# A minibinder interface on a HAD family hydrolase

The starting design was a helical minibinder of 72 residues, modelled against a HAD family hydrolase from Lactobacillaceae. All structures and binding outcomes described here were computed rather than measured.

Target sequence: MTYKTILFDVDNTLIDSASIAANVFHDVIATYGVDIPVQQLRNLVGLPTDKILEQLQIEPAAEIAANYVKKISAYKDNLHFFDGIQTTWKRLKNNGIDTGIVTSRTMAEVKSDLANFPEITHSKIIVTADKTSEHKPSGAPLEFAMKQNGLVKNETIYVGDTVYDMQAAFDAKIDFASATWGALPNADFSEATYQLEHPYELLNL

Starting binder sequence: SATRDKIEEFRRNPELDLLIDVFVLLMRNYSDKDPTPEAKAAKAAKRAMMKSMDPDDPETQKALDDFLRAAQ

Predicted complex (target, then binder):
Amino acid sequence: MTYKTILFDVDNTLIDSASIAANVFHDVIATYGVDIPVQQLRNLVGLPTDKILEQLQIEPAAEIAANYVKKISAYKDNLHFFDGIQTTWKRLKNNGIDTGIVTSRTMAEVKSDLANFPEITHSKIIVTADKTSEHKPSGAPLEFAMKQNGLVKNETIYVGDTVYDMQAAFDAKIDFASATWGALPNADFSEATYQLEHPYELLNL
Amino acid sequence: SATRDKIEEFRRNPELDLLIDVFVLLMRNYSDKDPTPEAKAAKAAKRAMMKSMDPDDPETQKALDDFLRAAQ
Repeated sequence: MTYKTILFDVDNTLIDSASIAANVFHDVIATYGVDIPVQQLRNLVGLPTDKILEQLQIEPAAEIAANYVKKISAYKDNLHFFDGIQTTWKRLKNNGIDTGIVTSRTMAEVKSDLANFPEITHSKIIVTADKTSEHKPSGAPLEFAMKQNGLVKNETIYVGDTVYDMQAAFDAKIDFASATWGALPNADFSEATYQLEHPYELLNL
Repeated sequence: SATRDKIEEFRRNPELDLLIDVFVLLMRNYSDKDPTPEAKAAKAAKRAMMKSMDPDDPETQKALDDFLRAAQ
């Protein structure tokens, strides 16, 4: 392993947030007679809900958006790891690799929404949005994680699913690996240090 | 080799943990940029595994068989 520390985003990197969103969206629009495959919606749910409804020409948009917001809030307890993440996390730690979290969630959100994920909540390194005044694509959250924990930049890599995560890593002067399994199809990771198609690839960076 | 030995162990007992061990050894020992037949077969095996990482997937089984033949 080239790296001694791997820092992770949470949503759409470790936790399949978009699958939950896509399934909820599918169920809501189905009650209005609209049948769009969940997989197609999965590629869209990174957009604001009103933009999705406009693009798909689905009416009544305001009512549907309100029903979606209500329903998605009830599904927070259905969050799950992407396939392979839990095994990868365990193997990294067993191999002496430090794992940590740098997330746009607040600490309150981590505690309330992610209680069932001890890999996340019990991590030695947790940097939440409330720890810094500047946020991704600024490197400040990653710089805070490294300074607070004595991490060495050339032995640390950030794993995330967005171009904003990549920009944050490079602003902090560390390598970036794209979690392509959670990314939008049009995300441009051509400048990433690694483009990962499966979490198991983390086992030999 | 450790890679060949692990593949043979997996073939006797096709379980997920052994398949992951095979995947790690293929990543460690074979570059995707190496043009040798053995490394090309390793690349094909890594690609097959990334599609499903399923010990019972026939495509994965075939790709590992192809690798063993290329490594002879």

The binder met the target mainly through its second helix. Its Asp17 and Asp21 formed salt bridges with target Arg91, and its Ile20 lay against target Arg91 and Tyr200. Further along that helix, Phe23 contacted target Tyr200 and Glu201, Val24 met target Leu203, and Met27 rested against target Glu201 and Asn204. Met50, in the binder's third helix, touched target Glu201, while Met53, in the following loop, touched target Tyr200.

Each trial applied substitutions to the best design so far, termed the reference. They were carried forward only when the prediction improved.

## The second helix and the neighbouring loop

Trial 1 changed binder aspartate 17 to glutamate and methionine 53 to isoleucine. Asp17 had held target Arg91 through a salt bridge and a backbone hydrogen bond, and Met53 had touched target Tyr200. The prediction marked the variant as probably a worse binder. Glu17 kept both interactions, and Ile53 reached target His198 as well as Tyr200, so the contacts did not explain the decline.

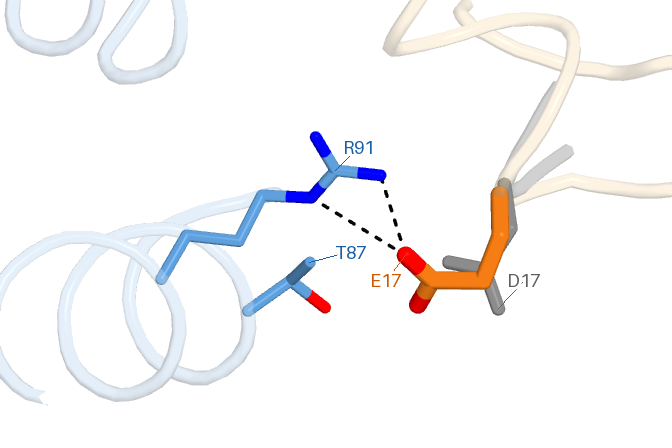
Binder aspartate 17 to glutamate, with the old side chain in gray, the new one in orange, and target Thr87 and Arg91 in blue. In every panel, a dashed line is a polar contact in that particular model; a bond that most other predictions lack is treated as absent in the text.

Trial 2 changed binder phenylalanine 23 to proline and arginine 28 to isoleucine. Phe23 had lain against target Tyr200 and Glu201, whereas Arg28 had only grazed target Asn204. Predicted binding after these substitutions was much weaker, and the binder could not be placed reliably. Proline lacks the backbone amide hydrogen that sustains a helix and may have distorted this one, although its effect was not isolated.

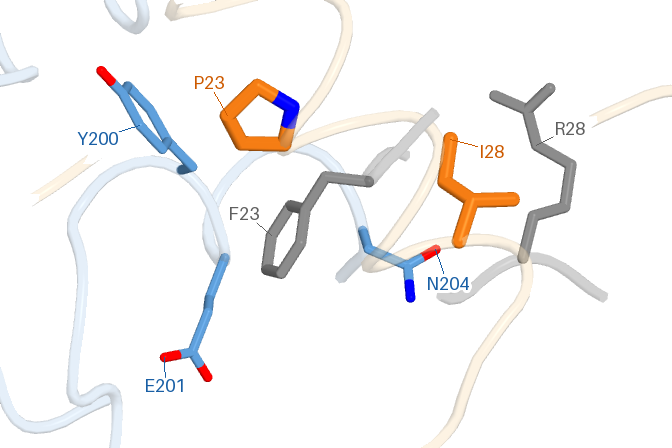
Binder phenylalanine 23 to proline and arginine 28 to isoleucine, with target Tyr200, Glu201 and Asn204.

Trial 3 changed binder aspartate 17 to glutamine, aspartate 21 to histidine and methionine 53 to glutamate. Both aspartates had paired with target Arg91, and the methionine had met target Tyr200. With these substitutions in place, the binder was predicted to fall far short of the reference. No dependable binding arrangement emerged. Removing both negative charges beside Arg91 was a plausible cause, though the new charge in the loop may also have contributed.

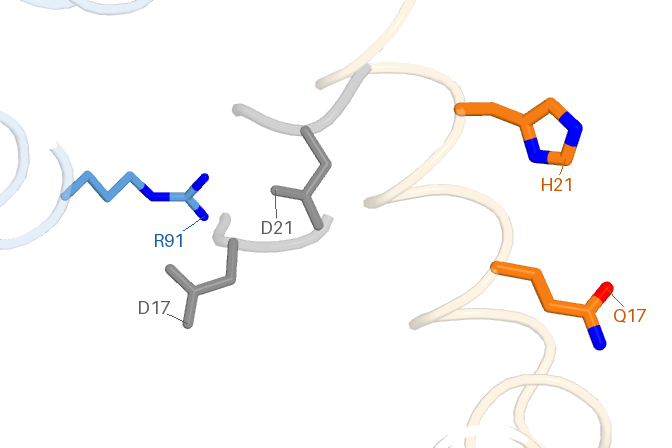
Binder aspartate 21 to histidine and aspartate 17 to glutamine beside target Arg91, overlaid on the earlier design's pose.

Trial 4 changed only binder phenylalanine 23 to tyrosine, adding a hydroxyl to the ring that had contacted target Tyr200 and Glu201. Relative to the reference, this greatly weakened the predicted association. Tyr23 still met Tyr200, but neither it nor binder Met50 retained contact with Glu201. The hydroxyl may have been too bulky or too polar for the site, disturbing its neighbours as well.

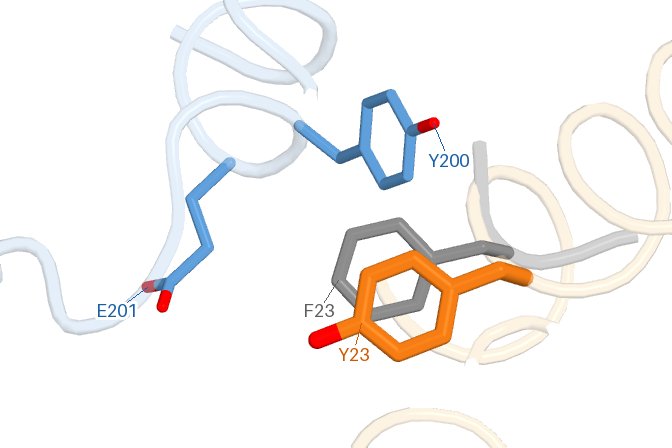
Binder phenylalanine 23 to tyrosine, with target Tyr200 and Glu201.

Trial 5 changed binder leucine 16 to tyrosine, at a position in marginal contact with target Tyr200. By prediction, this was probably a far worse binder. Tyr16 formed a hydrogen bond to Tyr200, but binder Phe23 lost its contact with target Glu201. Accommodating the large ring may have cost more in nearby packing than the new bond returned.

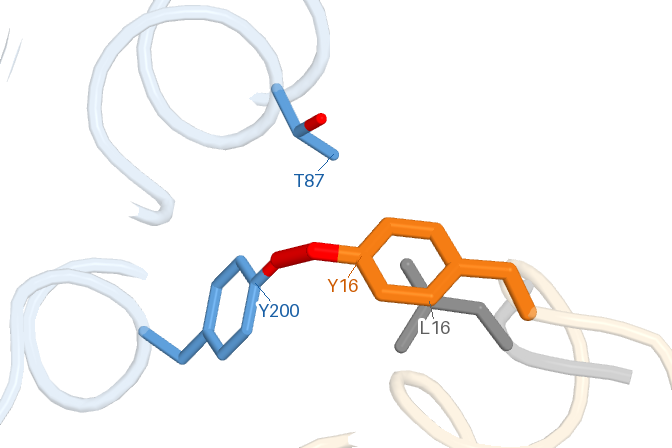
Binder leucine 16 to tyrosine, with target Thr87 and Tyr200.

Trial 6 changed binder arginine 28 to tyrosine. The arginine had only brushed target Asn204. Computed binding after the substitution was much weaker, and the binder's placement became uncertain. So slight a contact did not account for the loss, although the charge or flexibility of arginine may have mattered.

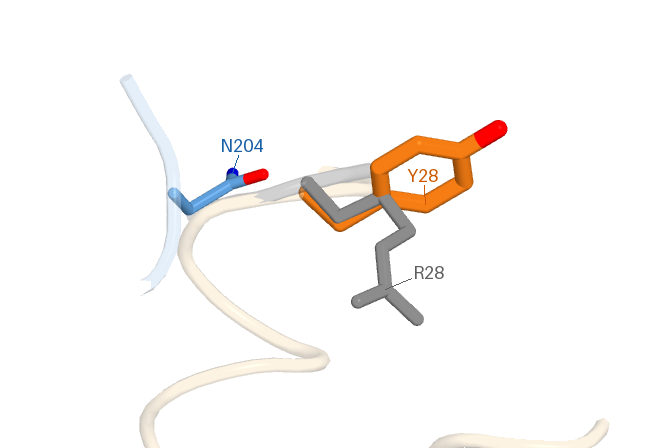
Binder arginine 28 to tyrosine, with target Asn204.

Trial 7 changed binder aspartate 17 to glutamate, aspartate 21 to tyrosine and methionine 53 to glycine, altering both acidic partners of target Arg91 and the loop contact with target Tyr200. With these in place, the binder underperformed the reference by a wide predicted margin and had no well-defined position on the target. Loss of the charge at position 21 or of the side chain at 53 could have been responsible, but the effects were not separable.

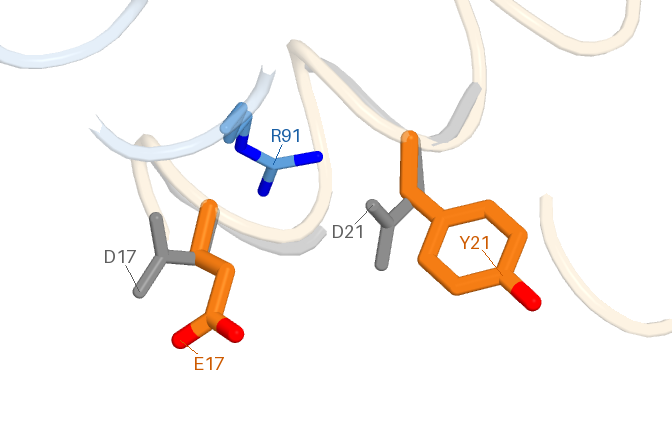
Binder aspartate 17 to glutamate and aspartate 21 to tyrosine beside target Arg91, overlaid on the earlier design's pose.

Trial 8 changed binder aspartate 17 to alanine, isoleucine 20 to methionine and phenylalanine 23 to methionine. Together, the old residues had covered target Arg91, Tyr200 and Glu201. Relative to the reference, the substitutions sharply weakened the modelled association, leaving no trustworthy contacts to examine. They removed a charge and exchanged two fairly rigid side chains for flexible ones, which may have left the binding face less well formed.

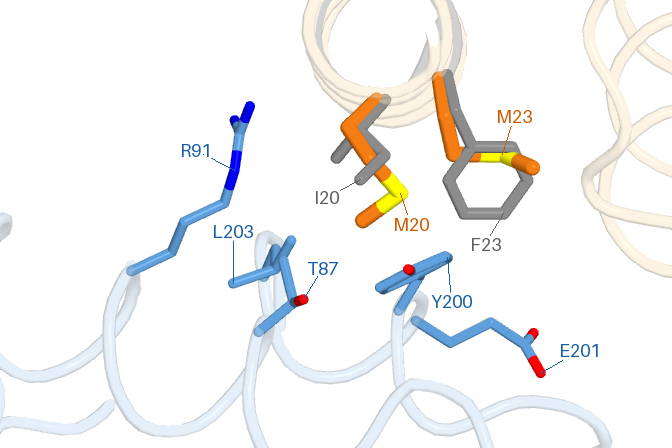
Binder isoleucine 20 to methionine and phenylalanine 23 to methionine, overlaid on the earlier design's pose, with target Thr87, Arg91, Tyr200, Glu201 and Leu203.

## The third helix and the surface around target Tyr200

Trial 9 changed binder lysine 46 to arginine. The lysine had made no persistent contact with the target. The prediction indicated a probably better binder, which became the reference. Arg46 made no persistent contact either, but binder Met53 now also touched target His198. The benefit may have been indirect, through a small adjustment of the third helix and its loop.

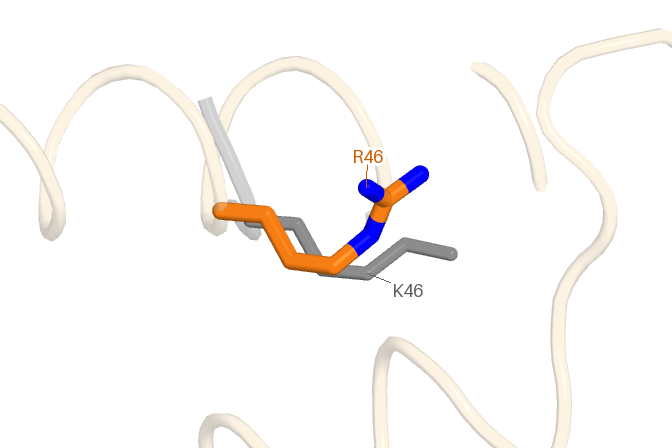
Binder lysine 46 to arginine, with no target residue near enough to be drawn.

Trial 10 changed binder arginine 47 to histidine. In the new reference, Arg47 had formed a salt bridge with target Glu197. Predicted binding after the substitution was about the same, and Arg47 was retained. His47 made only glancing contact with Glu197, suggesting that the bridge contributed little, as is common for charge pairs exposed to water.

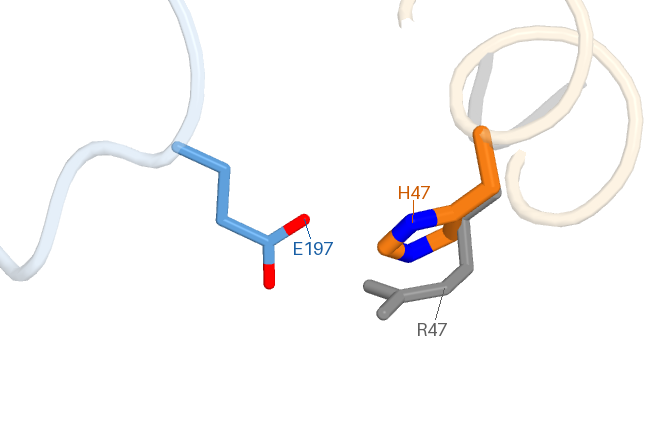
Binder arginine 47 to histidine, with target Glu197.

Trial 11 changed binder leucine 16 to histidine and methionine 50 to isoleucine. Leu16 had skimmed target Tyr200, and Met50 had lain against target His198 and Glu201. With both in place, the binder was predicted to outperform the reference and replaced it. His16 rested against Tyr200 and hydrogen-bonded to it. Ile50 kept the methionine's contacts and added target Glu197, which lost its salt bridge to binder Arg47. Histidine may have fitted where the larger tyrosine had not, or the branched isoleucine may have packed better; neither was tested alone.

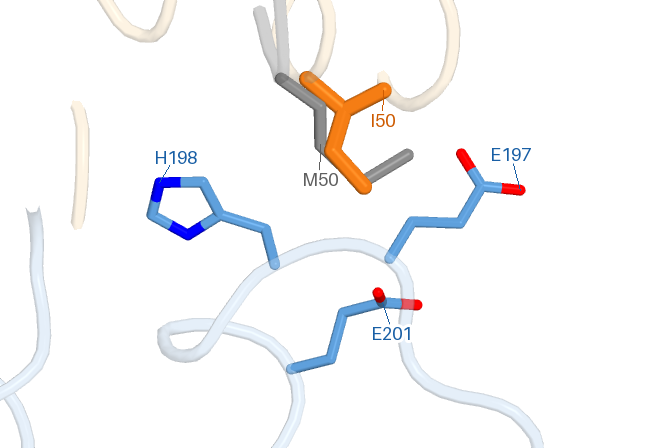
Binder methionine 50 to isoleucine, with target Glu197, His198 and Glu201.

Trial 12 changed binder aspartate 17 to threonine, aspartate 21 to serine and phenylalanine 23 to methionine. The aspartates had bridged to target Arg91, and the ring had met target Tyr200 and Glu201. Relative to the reference, these substitutions greatly weakened the computed association, and no reliable complex was obtained. Short, neutral side chains probably could not replace the attraction to Arg91, although loss of the ring was also a candidate cause.

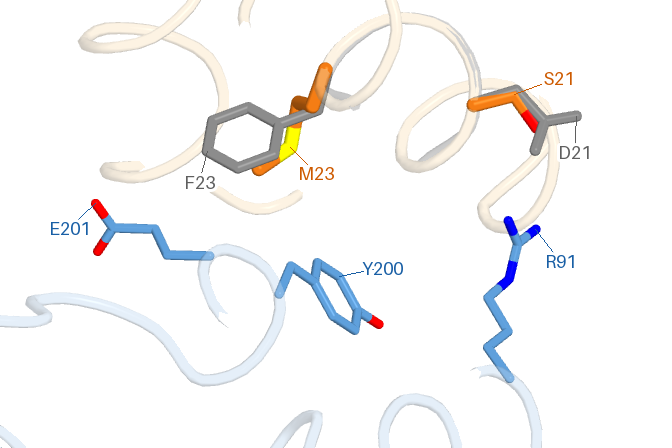
Binder phenylalanine 23 to methionine and aspartate 21 to serine, overlaid on the earlier design's pose, with target Arg91, Tyr200 and Glu201.

## The edge at target Glu201 and Asn204

Trial 13 changed binder methionine 27 to glycine, removing a side chain that had rested against target Glu201 and Asn204. The variant was, by prediction, probably a much worse binder. It shifted on the target, and Gly27 made a backbone hydrogen bond to Asn204. Binder Arg28 lost a hydrogen bond to Asn204 that the reference had acquired, while binder Arg47 regained its bridge to target Glu197. In this sequence, the methionine had apparently helped hold the binder in position.

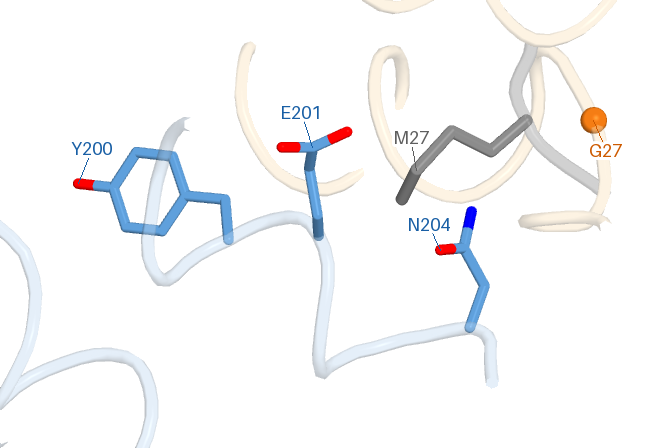
Binder methionine 27 to glycine, with target Tyr200, Glu201 and Asn204.

Trial 14 combined binder valine 22 to isoleucine with methionine 27 to glycine. Val22 had lacked any lasting target contact, whereas Met27 had met target Glu201 and Asn204. Modelled binding after the pair was much weaker. The binder shifted again, Gly27 made the same backbone bond, and Ile22 found no steady partner. Binder Asn29 gained hydrogen bonds to the backbone of Glu201 and Asn204 and touched target Leu205, but binder Arg28 lost its bond to Asn204 and binder Ile50 left target Glu197. The new contacts seemingly did not compensate for the displacement.

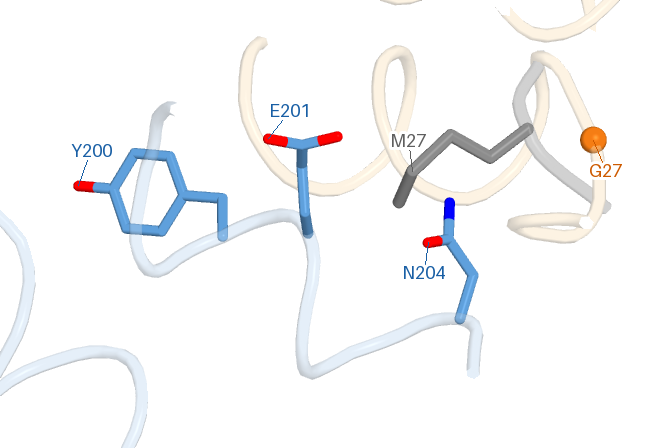
Binder methionine 27 to glycine in trial 14, with target Tyr200, Glu201 and Asn204.

Trial 15 changed binder methionine 27 to glutamine, placing a polar side chain of similar length where methionine had touched target Glu201 and Asn204. With glutamine in place, the binder was predicted to underperform the reference. Gln27 stayed against Glu201 and hydrogen-bonded to the target backbone at Glu201 and Asn204. Those bonds may not have repaid the cost of stripping water from the amide.

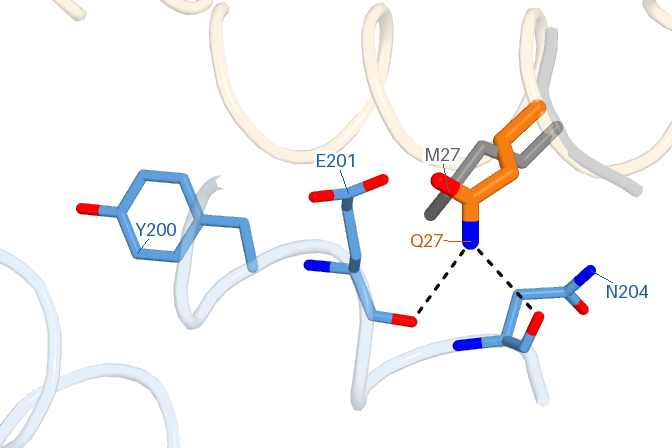
Binder methionine 27 to glutamine, with target Tyr200, Glu201 and Asn204.

Trial 16 changed binder alanine 2 to glutamate, methionine 27 to glycine and methionine 53 to phenylalanine. Ala2, in the first helix, had made no stable target contact; Met27 had touched target Glu201 and Asn204, and Met53 target His198 and Tyr200. Relative to the reference, the combination strengthened the predicted association, and all three substitutions were kept. Glu2 made no stable contact, Gly27 scarcely reached Asn204, and Phe53 lay against His198 and Tyr200. Asn204 lost its bond to binder Arg28 but gained one from binder Arg46 and a backbone hydrogen bond with binder Val24. Because Gly27 had fared poorly before, its outcome evidently depended on the accompanying substitutions. The Phe53 ring may have steadied the binder against the two target rings, though a contribution from Glu2 could not be excluded.

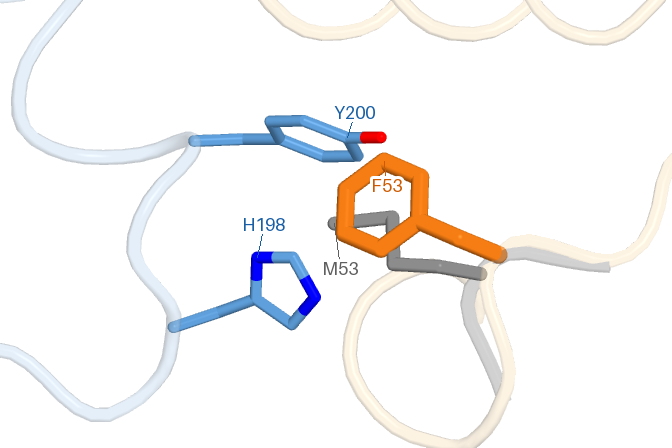
Binder methionine 53 to phenylalanine, with target His198 and Tyr200.

## The interface as a whole

The best design came from trial 16 and was predicted to bind far better than the start. It carried lysine 46 to arginine, leucine 16 to histidine, methionine 50 to isoleucine, alanine 2 to glutamate, methionine 27 to glycine and methionine 53 to phenylalanine.

Final binder sequence: SETRDKIEEFRRNPEHDLLIDVFVLLGRNYSDKDPTPEAKAAKAARRAMIKSFDPDDPETQKALDDFLRAAQ

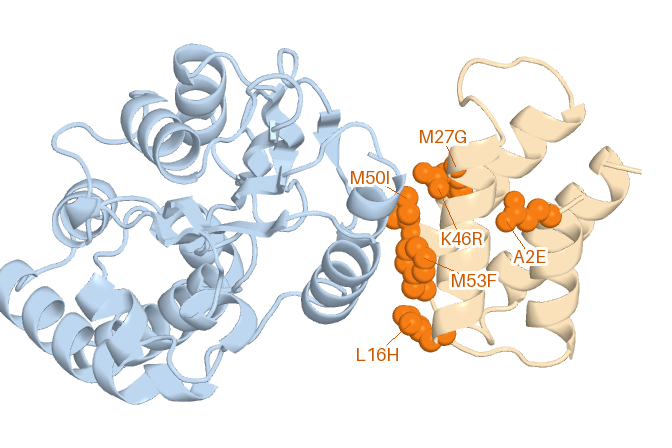
The final complex, with the target in pale blue, the binder in pale orange and side chains that differ from the start as orange spheres.

The predictions favored a binder with aspartates at 17 and 21 facing target Arg91, and with hydrophobic Ile20, Phe23 and Val24 spanning target Tyr200, Glu201 and Leu203. Around this core they favored, in combination, histidine at 16 against target Tyr200, a branched hydrophobic residue at 50 against target His198 and Glu201, and an aromatic ring at 53 against target His198 and Tyr200. Arginine at binder position 46 helped on its own and later bonded to target Asn204.

The predictions disfavored tyrosine at binder positions 16, 23 and 28, glutamine at 27, and every combination that replaced Asp17, Asp21 or Phe23. Glycine at 27 was favored only alongside Glu2 and Phe53. Added hydrogen bonds were not enough to improve predicted binding when the binder shifted or the packing around its Phe23 was disturbed.